# Mutating a minibinder against FliW

The binder covers two neighbouring surfaces of flagellar assembly factor FliW from Paenibacillus. One is an exposed strand edge with a hydrophobic patch beside it. The other is a group of nonpolar side chains bordered by acidic loops. The 73-residue minibinder meets the first with its two strands and the second with its two helices.

Target sequence: MTSTNDSVASNVMIHSSNYGDLHPEPHQIYEFVKGMIGFQAIAQYALMPYDDSVFYILHAVGEERSFILIPAEYVQNYSFPIDQDTVEALGVQTPEEVITMLVVNIINDAISVNLRAPVLFSPITQKGCQYIITDSNLPVRHFIQGRGE

Starting binder sequence: MSARQRFEYDPENGMWIVTILSLILDPEEQELFAELQRALARWHRRDPRKRRRARRLFLRLAERLRRRRRRRQ

The two are predicted to dock like this:
């Protein structure tokens, strides 16, 4: 074992059955201080733009687990609480630099998002988490308006 | 550029309230977004034509939003 272990840490490649081989840049890799719902043991994800679309791929490093995310700006009238412990766990002082994304599910030709569990990213600290909003009637399936729904 | 969210601290509950500043879509942009939704819903990983269509729709929407942001500066 060498003290110059230069082959282990610096070049991440993700072998995805859904997306092929992915080569995230270091600034695209996030440490999740709380894992995604149902997958809390997974500590590292790459957040990568999906082609030239508005969507992102959030893919585990080292495991076959991924999510499609959309920036929260695509949802109208979205407001939610974040406790101070979560802000501190992300390593920031305020939510100012936090990027909010939403998990996407495609149901019957429509995009639905989970407004009750936003995924939060801090690019300053490279930390992320999925935050569960416990005191709200926000839906877990919200259909983004596209055709008069 | 412009802020993407507002936030304020609620000392009574010890929480931050975050309000996401939504993208405002005009009717043409709404229709492009609806077409993008349909393209992605029917997307098959082995069908590059559906992926190219979704990409084209995204590029049209993204360019339109970029032009609107420039006007608001």

All structures and binding effects here are predicted by a model, and none is an experimental result. Each mutant is compared with its parent, the best design up to that point. Mutations are always in the binder, and FliW residues are marked as the target's.

## 1. I20L+R38K+A41M+R51V

Binder I20, on the second strand, rests against target A72, E73, F80 and T100, and binder A41 touches target D109. Neither arginine has a lasting contact. Computed binding goes down, and the parent stays. The model cannot place this mutant reliably, so no contacts are available to show which mutation is responsible.

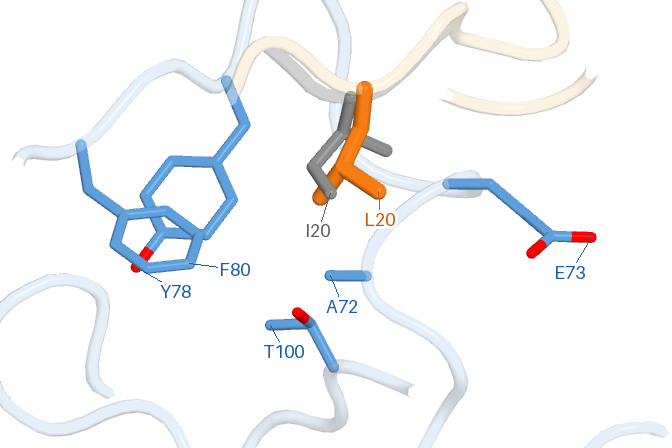
I20L, with the old side chain gray, the new one orange, and target A72, E73, Y78, F80 and T100 blue. Here and below, any dashes link polar atoms that lie close in one sampled model; the text counts only contacts that most of the models share.

## 2. F7W+Q37L

On the first strand, F7 lies against target T94, P95 and E96. On the first helix, Q37 touches target I111 and hydrogen-bonds to the backbone of target I144. The modelled interface improves, and this mutant becomes the parent.

W7 reaches target I82, V87, P95 and V98, while L37 settles among target F55, I111, I144 and Q145. Both probably bury more nonpolar surface, though their contributions cannot be separated.

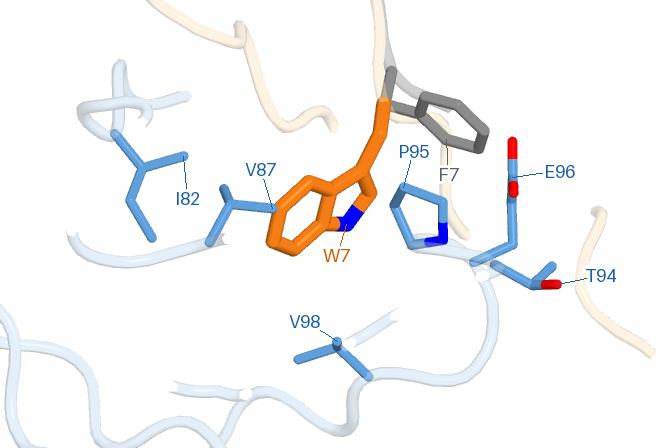
F7W beside target I82, V87, T94, P95, E96 and V98.

## 3. W16M+I20Q

Binder W16 covers target Q84, V87 and P95 and hydrogen-bonds to that glutamine, while binder I20 touches target A72, E73, Y78 and T100. By the model, the mutant is less likely to bind, and it is dropped.

Both positions keep their backbone pairing with the target strand, but M16 loses the tryptophan's side-chain contacts and Q20 no longer reaches target T100. Reduced packing or a polar amide in a largely nonpolar site could explain the loss.

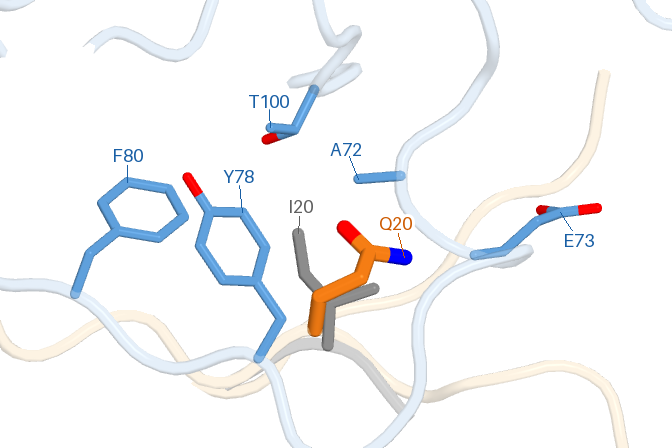
I20Q among target A72, E73, Y78, F80 and T100.

## 4. M15L+F33H

Binder M15 runs along target P81, I82 and D83, and F33 on the first helix meets target I70 and Y74. The modelled interface deteriorates, so neither mutation is kept. No dependable bound structure emerges. Histidine may be too polar for the phenylalanine's site, but M15L could also be responsible.

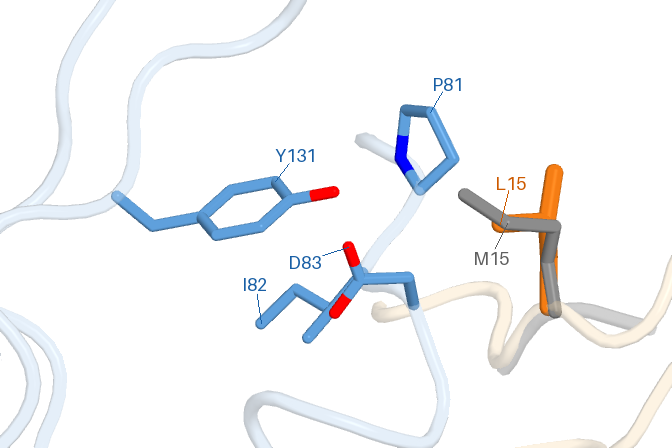
M15L near target P81, I82, D83 and Y131.

## 5. S22Y+A34N

S22, in the binder loop after the second strand, contacts target Q76 and N77. Binder A34 only grazes target Q145 and G146. Computed binding is essentially unchanged, and the parent stays.

Y22 adds contacts with target Y74 and V75, while N34 remains peripheral. Losses elsewhere, including the salt bridge from binder R45 to target D109, may offset the extra packing.

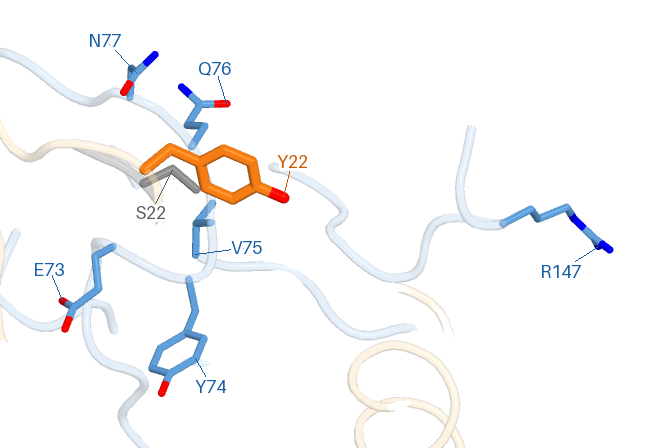
S22Y alongside target Y74, V75, Q76 and N77.

## 6. W43M+H44A

At the end of the first helix, W43 leans on target Y50, and H44 on target I68 and I106. Computed binding falls, and the pair is discarded. The model finds no convincing placement. Shrinking two adjacent rings plausibly removes support for this end of the helix, but this mutant alone cannot say which matters.

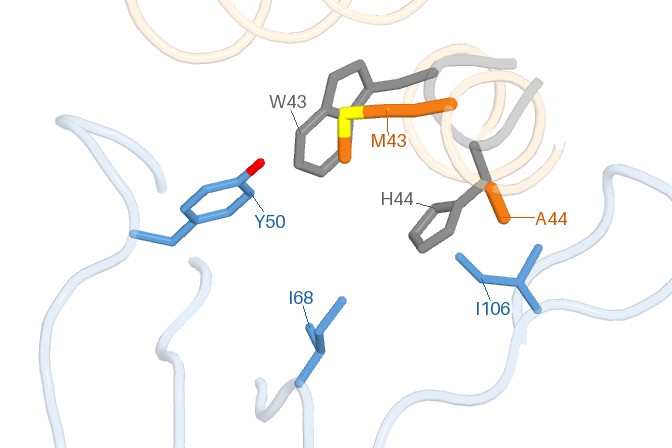
W43M+H44A with target Y50, I68 and I106.

## 7. Q5T+I20Q

Binder Q5 hydrogen-bonds to the backbone of target E96 and V98, and binder I20 occupies its site by target A72 and Y78. This mutant is less likely to bind, by the model, and is not kept.

Its position on the target is uncertain. Threonine may be too short to make the glutamine's bonds. I20Q has now appeared in two losing mutants, which casts suspicion on it without isolating it.

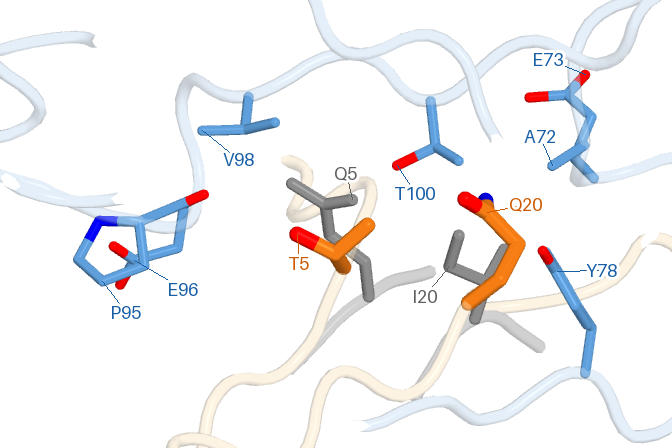
Q5T+I20Q with target A72, E73, Y78, E96, V98 and T100.

## 8. A3G+M15R+L25F+Q30E

Of these four residues, only M15 has steady contacts, with target P81, I82 and D83. Computed binding goes up, and all four mutations enter the parent.

R15 still touches target P81 and adds a salt bridge to target D135. F25 lies against target Y74 and R147, and E30 forms a salt bridge with that same arginine. G3 has no lasting contact. Complementary charges and the new aromatic packing are the likely sources of the gain.

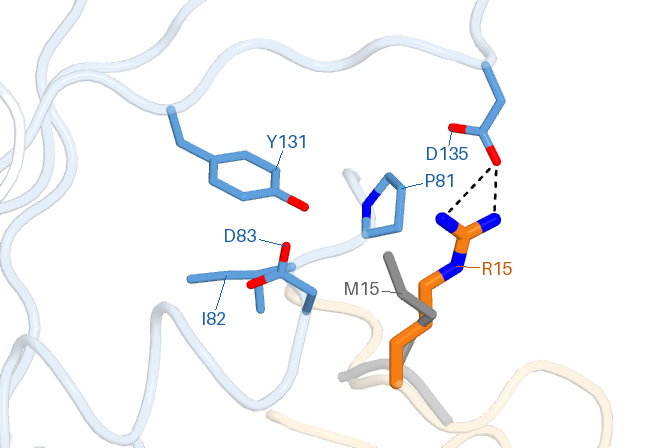
M15R near target P81, I82, D83, Y131 and D135.

## 9. Q5R+R15E+W16F

Binder Q5 bonds to the backbone of target P95 and V98, binder R15 pairs with target D135, and binder W16 contacts target I82, Q84 and V87. The modelled interface deteriorates sharply, and the parent is retained.

There is no trustworthy structure to inspect. E15 would put a negative charge near an aspartate, and F16 cannot make a side-chain hydrogen bond, but the blame cannot be divided among the three.

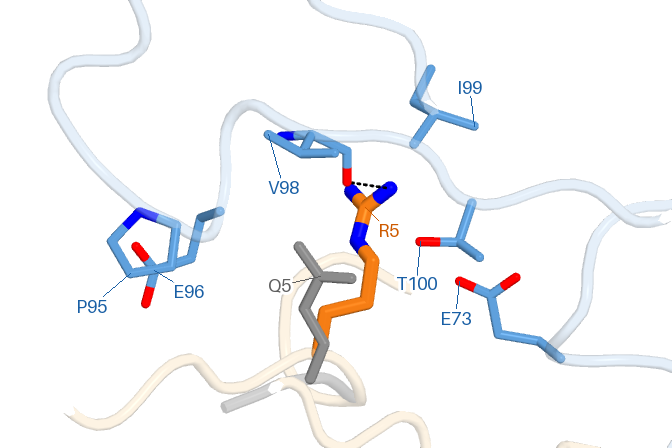
Q5R beside target P95, E96, V98, I99 and T100.

## 10. W16I+S22P

The side chain of binder W16 bonds to target Q84 and touches target V87. Binder S22 touches target Q76 and hydrogen-bonds to target N77 and R147. By the model, this mutant is more likely to bind, and it becomes the parent.

Local contacts do not explain the gain: I16 keeps only the backbone pairing with target I82, and P22 only the contact with target Q76. Elsewhere, binder G3 and Q5 gain hydrogen bonds to target E96 and T100, respectively. Isoleucine's preference for strands and proline's rigidity may help hold the binder in shape.

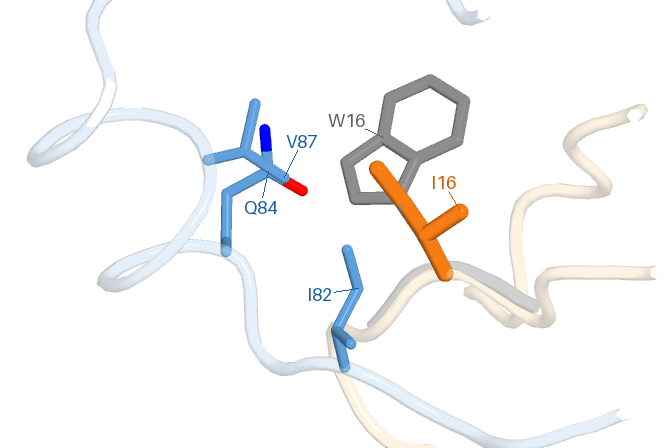
W16I next to target I82, Q84 and V87.

## 11. Q5S+L37F+L40T+R42H

Binder Q5 engages target P95, V98 and T100. Along the first helix, L37 touches target I111 and I144, L40 touches target F55, and R42 pairs with target D109. Computed binding goes down, so the parent stays.

S5 loses the glutamine's hydrogen bonds, and H42 replaces a salt bridge with a hydrogen bond. F37 and T40 keep their partners, with F37 adding target I70. The weakened polar contacts are a plausible cause.

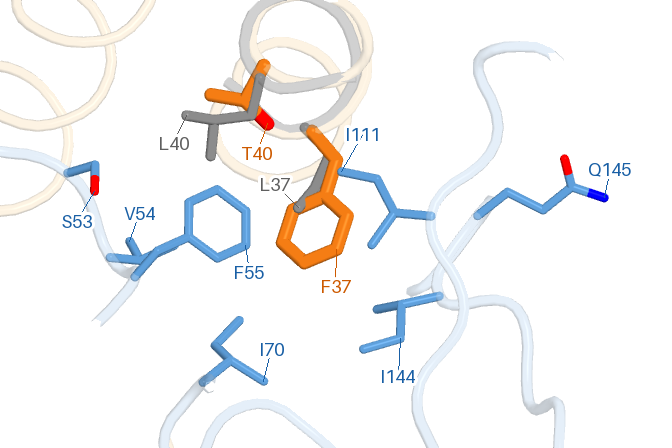
L37F+L40T facing target F55, I70, I111 and I144.

## 12. W7M+F58L

Binder W7 spreads over target V87, V92 through P95, and V98. F58, on the second helix, covers target D52, S53 and V54. The modelled interface deteriorates, and the mutant is set aside.

The binder shifts position, leaving M7 with only target P95 and V98, and L58 with target S53 and F55. Methionine probably cannot fill the broad patch that tryptophan covers, although F58L may contribute.

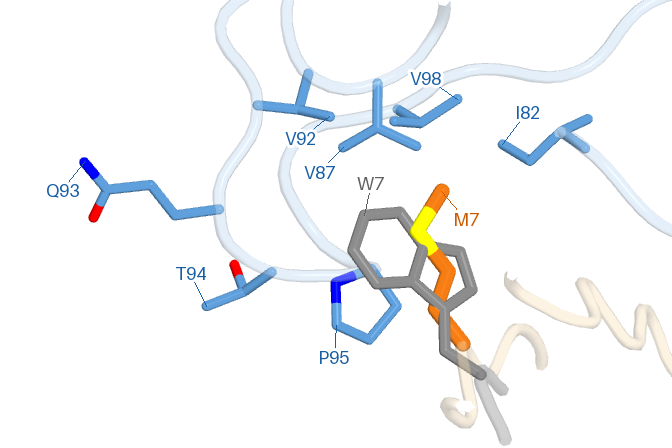
W7M against target V87, V92, Q93, T94, P95 and V98.

## 13. P22Y+H44F

Binder P22 touches target Q76, and binder H44 touches target I106. Computed binding drops steeply, and the parent stands.

The model offers no reliable complex. Tyrosine at position 22 is tolerated in mutant 5, whereas both mutants that replace H44 lose ground. That points toward the histidine, though giving up the proline may also carry a cost.

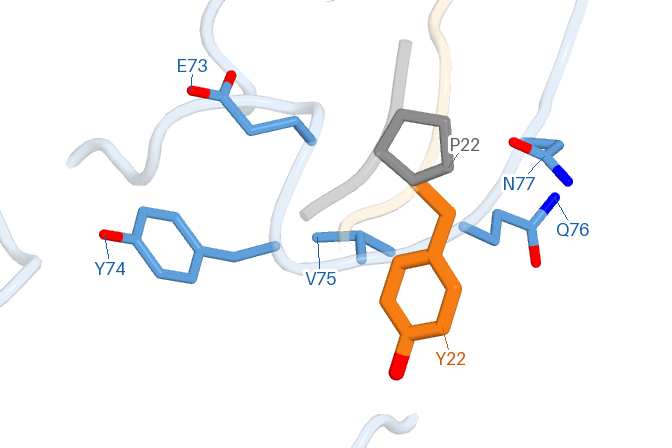
P22Y alongside target E73, Y74, V75, Q76 and N77.

## 14. W43M+E63R

Binder W43 lies on target Y50 and S53, while E63 on the second helix has no steady partner. The modelled interface improves greatly, and both mutations are carried forward.

M43 only brushes target Y50, and R63 only brushes target D52, so direct contacts explain little. Swapping a negative charge for a positive one near target D51 and D52 may help electrostatically. The presence of W43M here also suggests that H44A is the damaging change in mutant 6, although the parents differ.

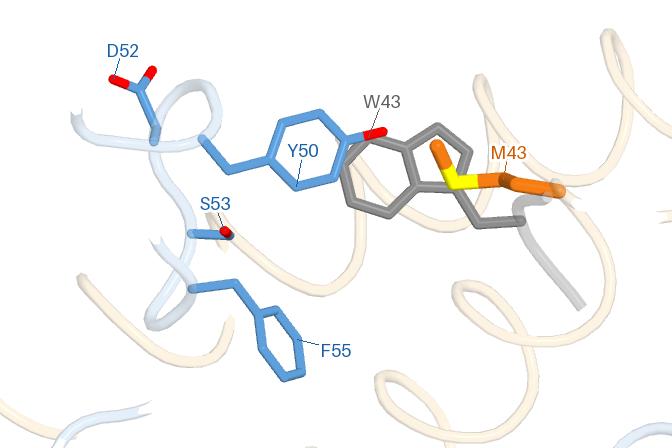
W43M near target Y50, D52, S53 and F55.

## 15. I17Y+A41F

Binder I17 touches target P81, and binder A41 sits close against target D109 and I111. The mutant is far less likely to bind, by the model, and is dropped.

Y17 keeps its contact, but both F41 and binder L40 lose target I111. A bulky ring at position 41 may prop the helix away from the surface.

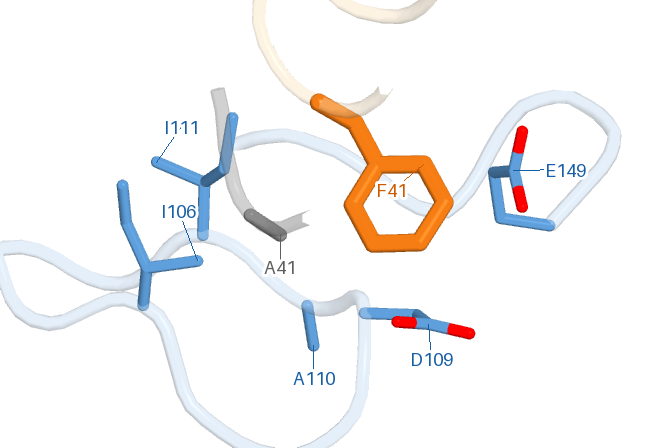
A41F beside target I106, D109, A110 and I111.

## 16. I17T+L37Y+R69N

Binder I17 rests on target P81, binder L37 lies among target F55, I111, I144 and Q145, and binder R69 has no regular contact. Computed binding holds about level, leaving the parent in place.

T17 makes only glancing contact, and Y37 trades target Q145 for target I70. The binder loses several links to target R147 and gains others, including with target V54 and A110, so the changes may cancel.

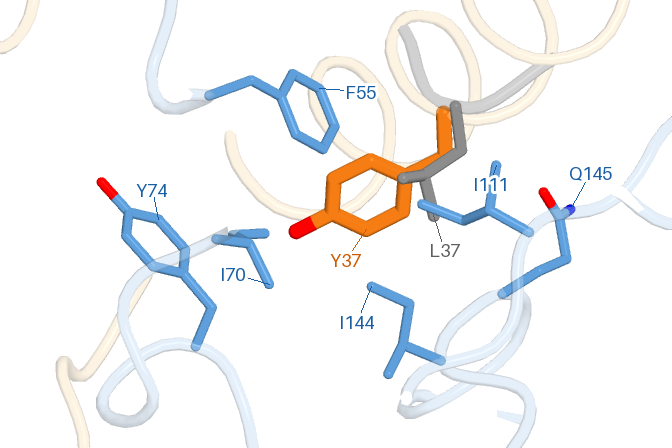
L37Y among target F55, I70, I111, I144 and Q145.

## 17. S2K+I20P+L23P

Binder S2 skims target E96 and I99. Binder I20 fills its nonpolar site and pairs with the backbone of target Y78. Binder L23 touches target E73 and Y74 and pairs with the backbone of the former. Computed binding goes up, making this the parent.

Proline has no backbone NH, and both pairings disappear, yet P20 and P23 retain most of the packing. K2 stays peripheral, while binder M1 gains target Y56. Stiffening the end of the strand and the loop may outweigh the lost bonds.

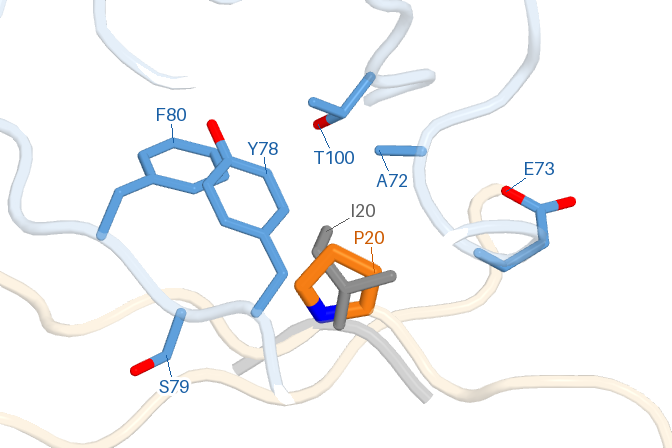
I20P among target A72, E73, Y78, F80 and T100.

## 18. I17K+I24V

Binder I17 contacts target P81, and binder I24 just reaches target R147. The modelled interface is about as good as before, and the parent stays. K17 lies against target S79 instead, and V24 remains marginal, suggesting that neither side chain contributes much.

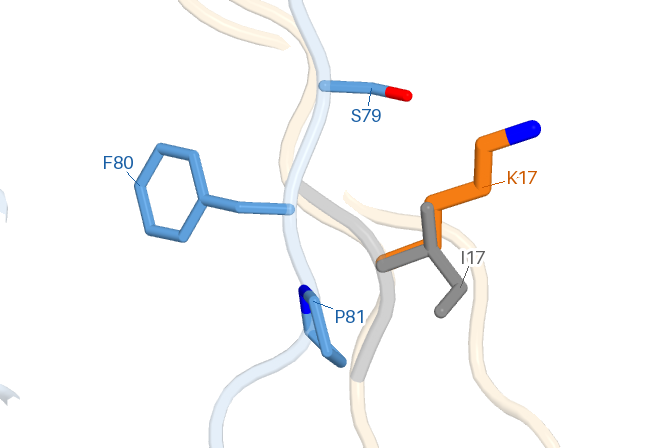
I17K next to target S79, F80 and P81.

## The final design

The best design is mutant 17, which also inherits the mutations of mutants 2, 8, 10 and 14. By the model, it is far more likely to bind than the starting design, and its interface is predicted with confidence.

Final binder sequence: MKGRQRWEYDPENGRIIVTPLPPIFDPEEEELFAELLRALARMHRRDPRKRRRARRLFLRLARRLRRRRRRRQ

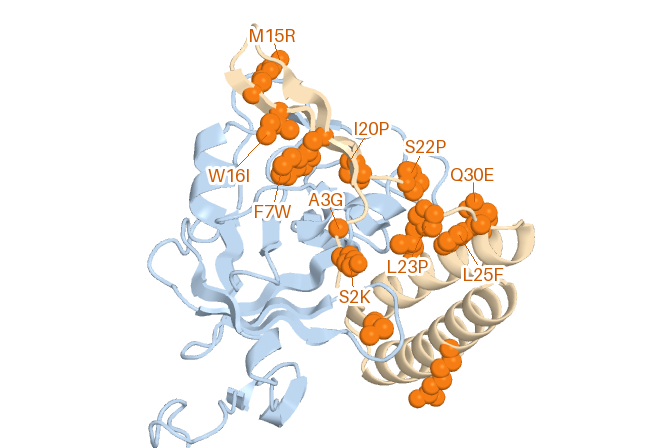
The final complex, with the target pale blue, the binder pale orange, and side chains that differ from the start as orange spheres.

## What FliW wants from a binder

Because every mutant combines changes, preferences at single positions are inferences. The predictions favor a binder strand that pairs with target F80 and I82 through positions 18 and 16, where valine and isoleucine serve well. Beside it, they favor tryptophan at binder position 7 to cover the patch around target V87 and P95, and glutamine at position 5 for hydrogen bonding. Prolines suit binder positions 20, 22 and 23, while position 17 accepts varied side chains.

On the first helix, the predictions favor nonpolar F33, L37 and L40, a small residue at 41, and histidine at 44. Around the rim, they favor complementary charges: binder R15 by target D135, binder E30 by target R147 with binder F25 packed alongside, and arginines on the second helix facing target D51 and D52.

The changes to avoid, by the model, are shrinking binder W7, replacing Q5 or H44, and placing an acid at position 15, glutamine at 20 or a bulky ring at 41.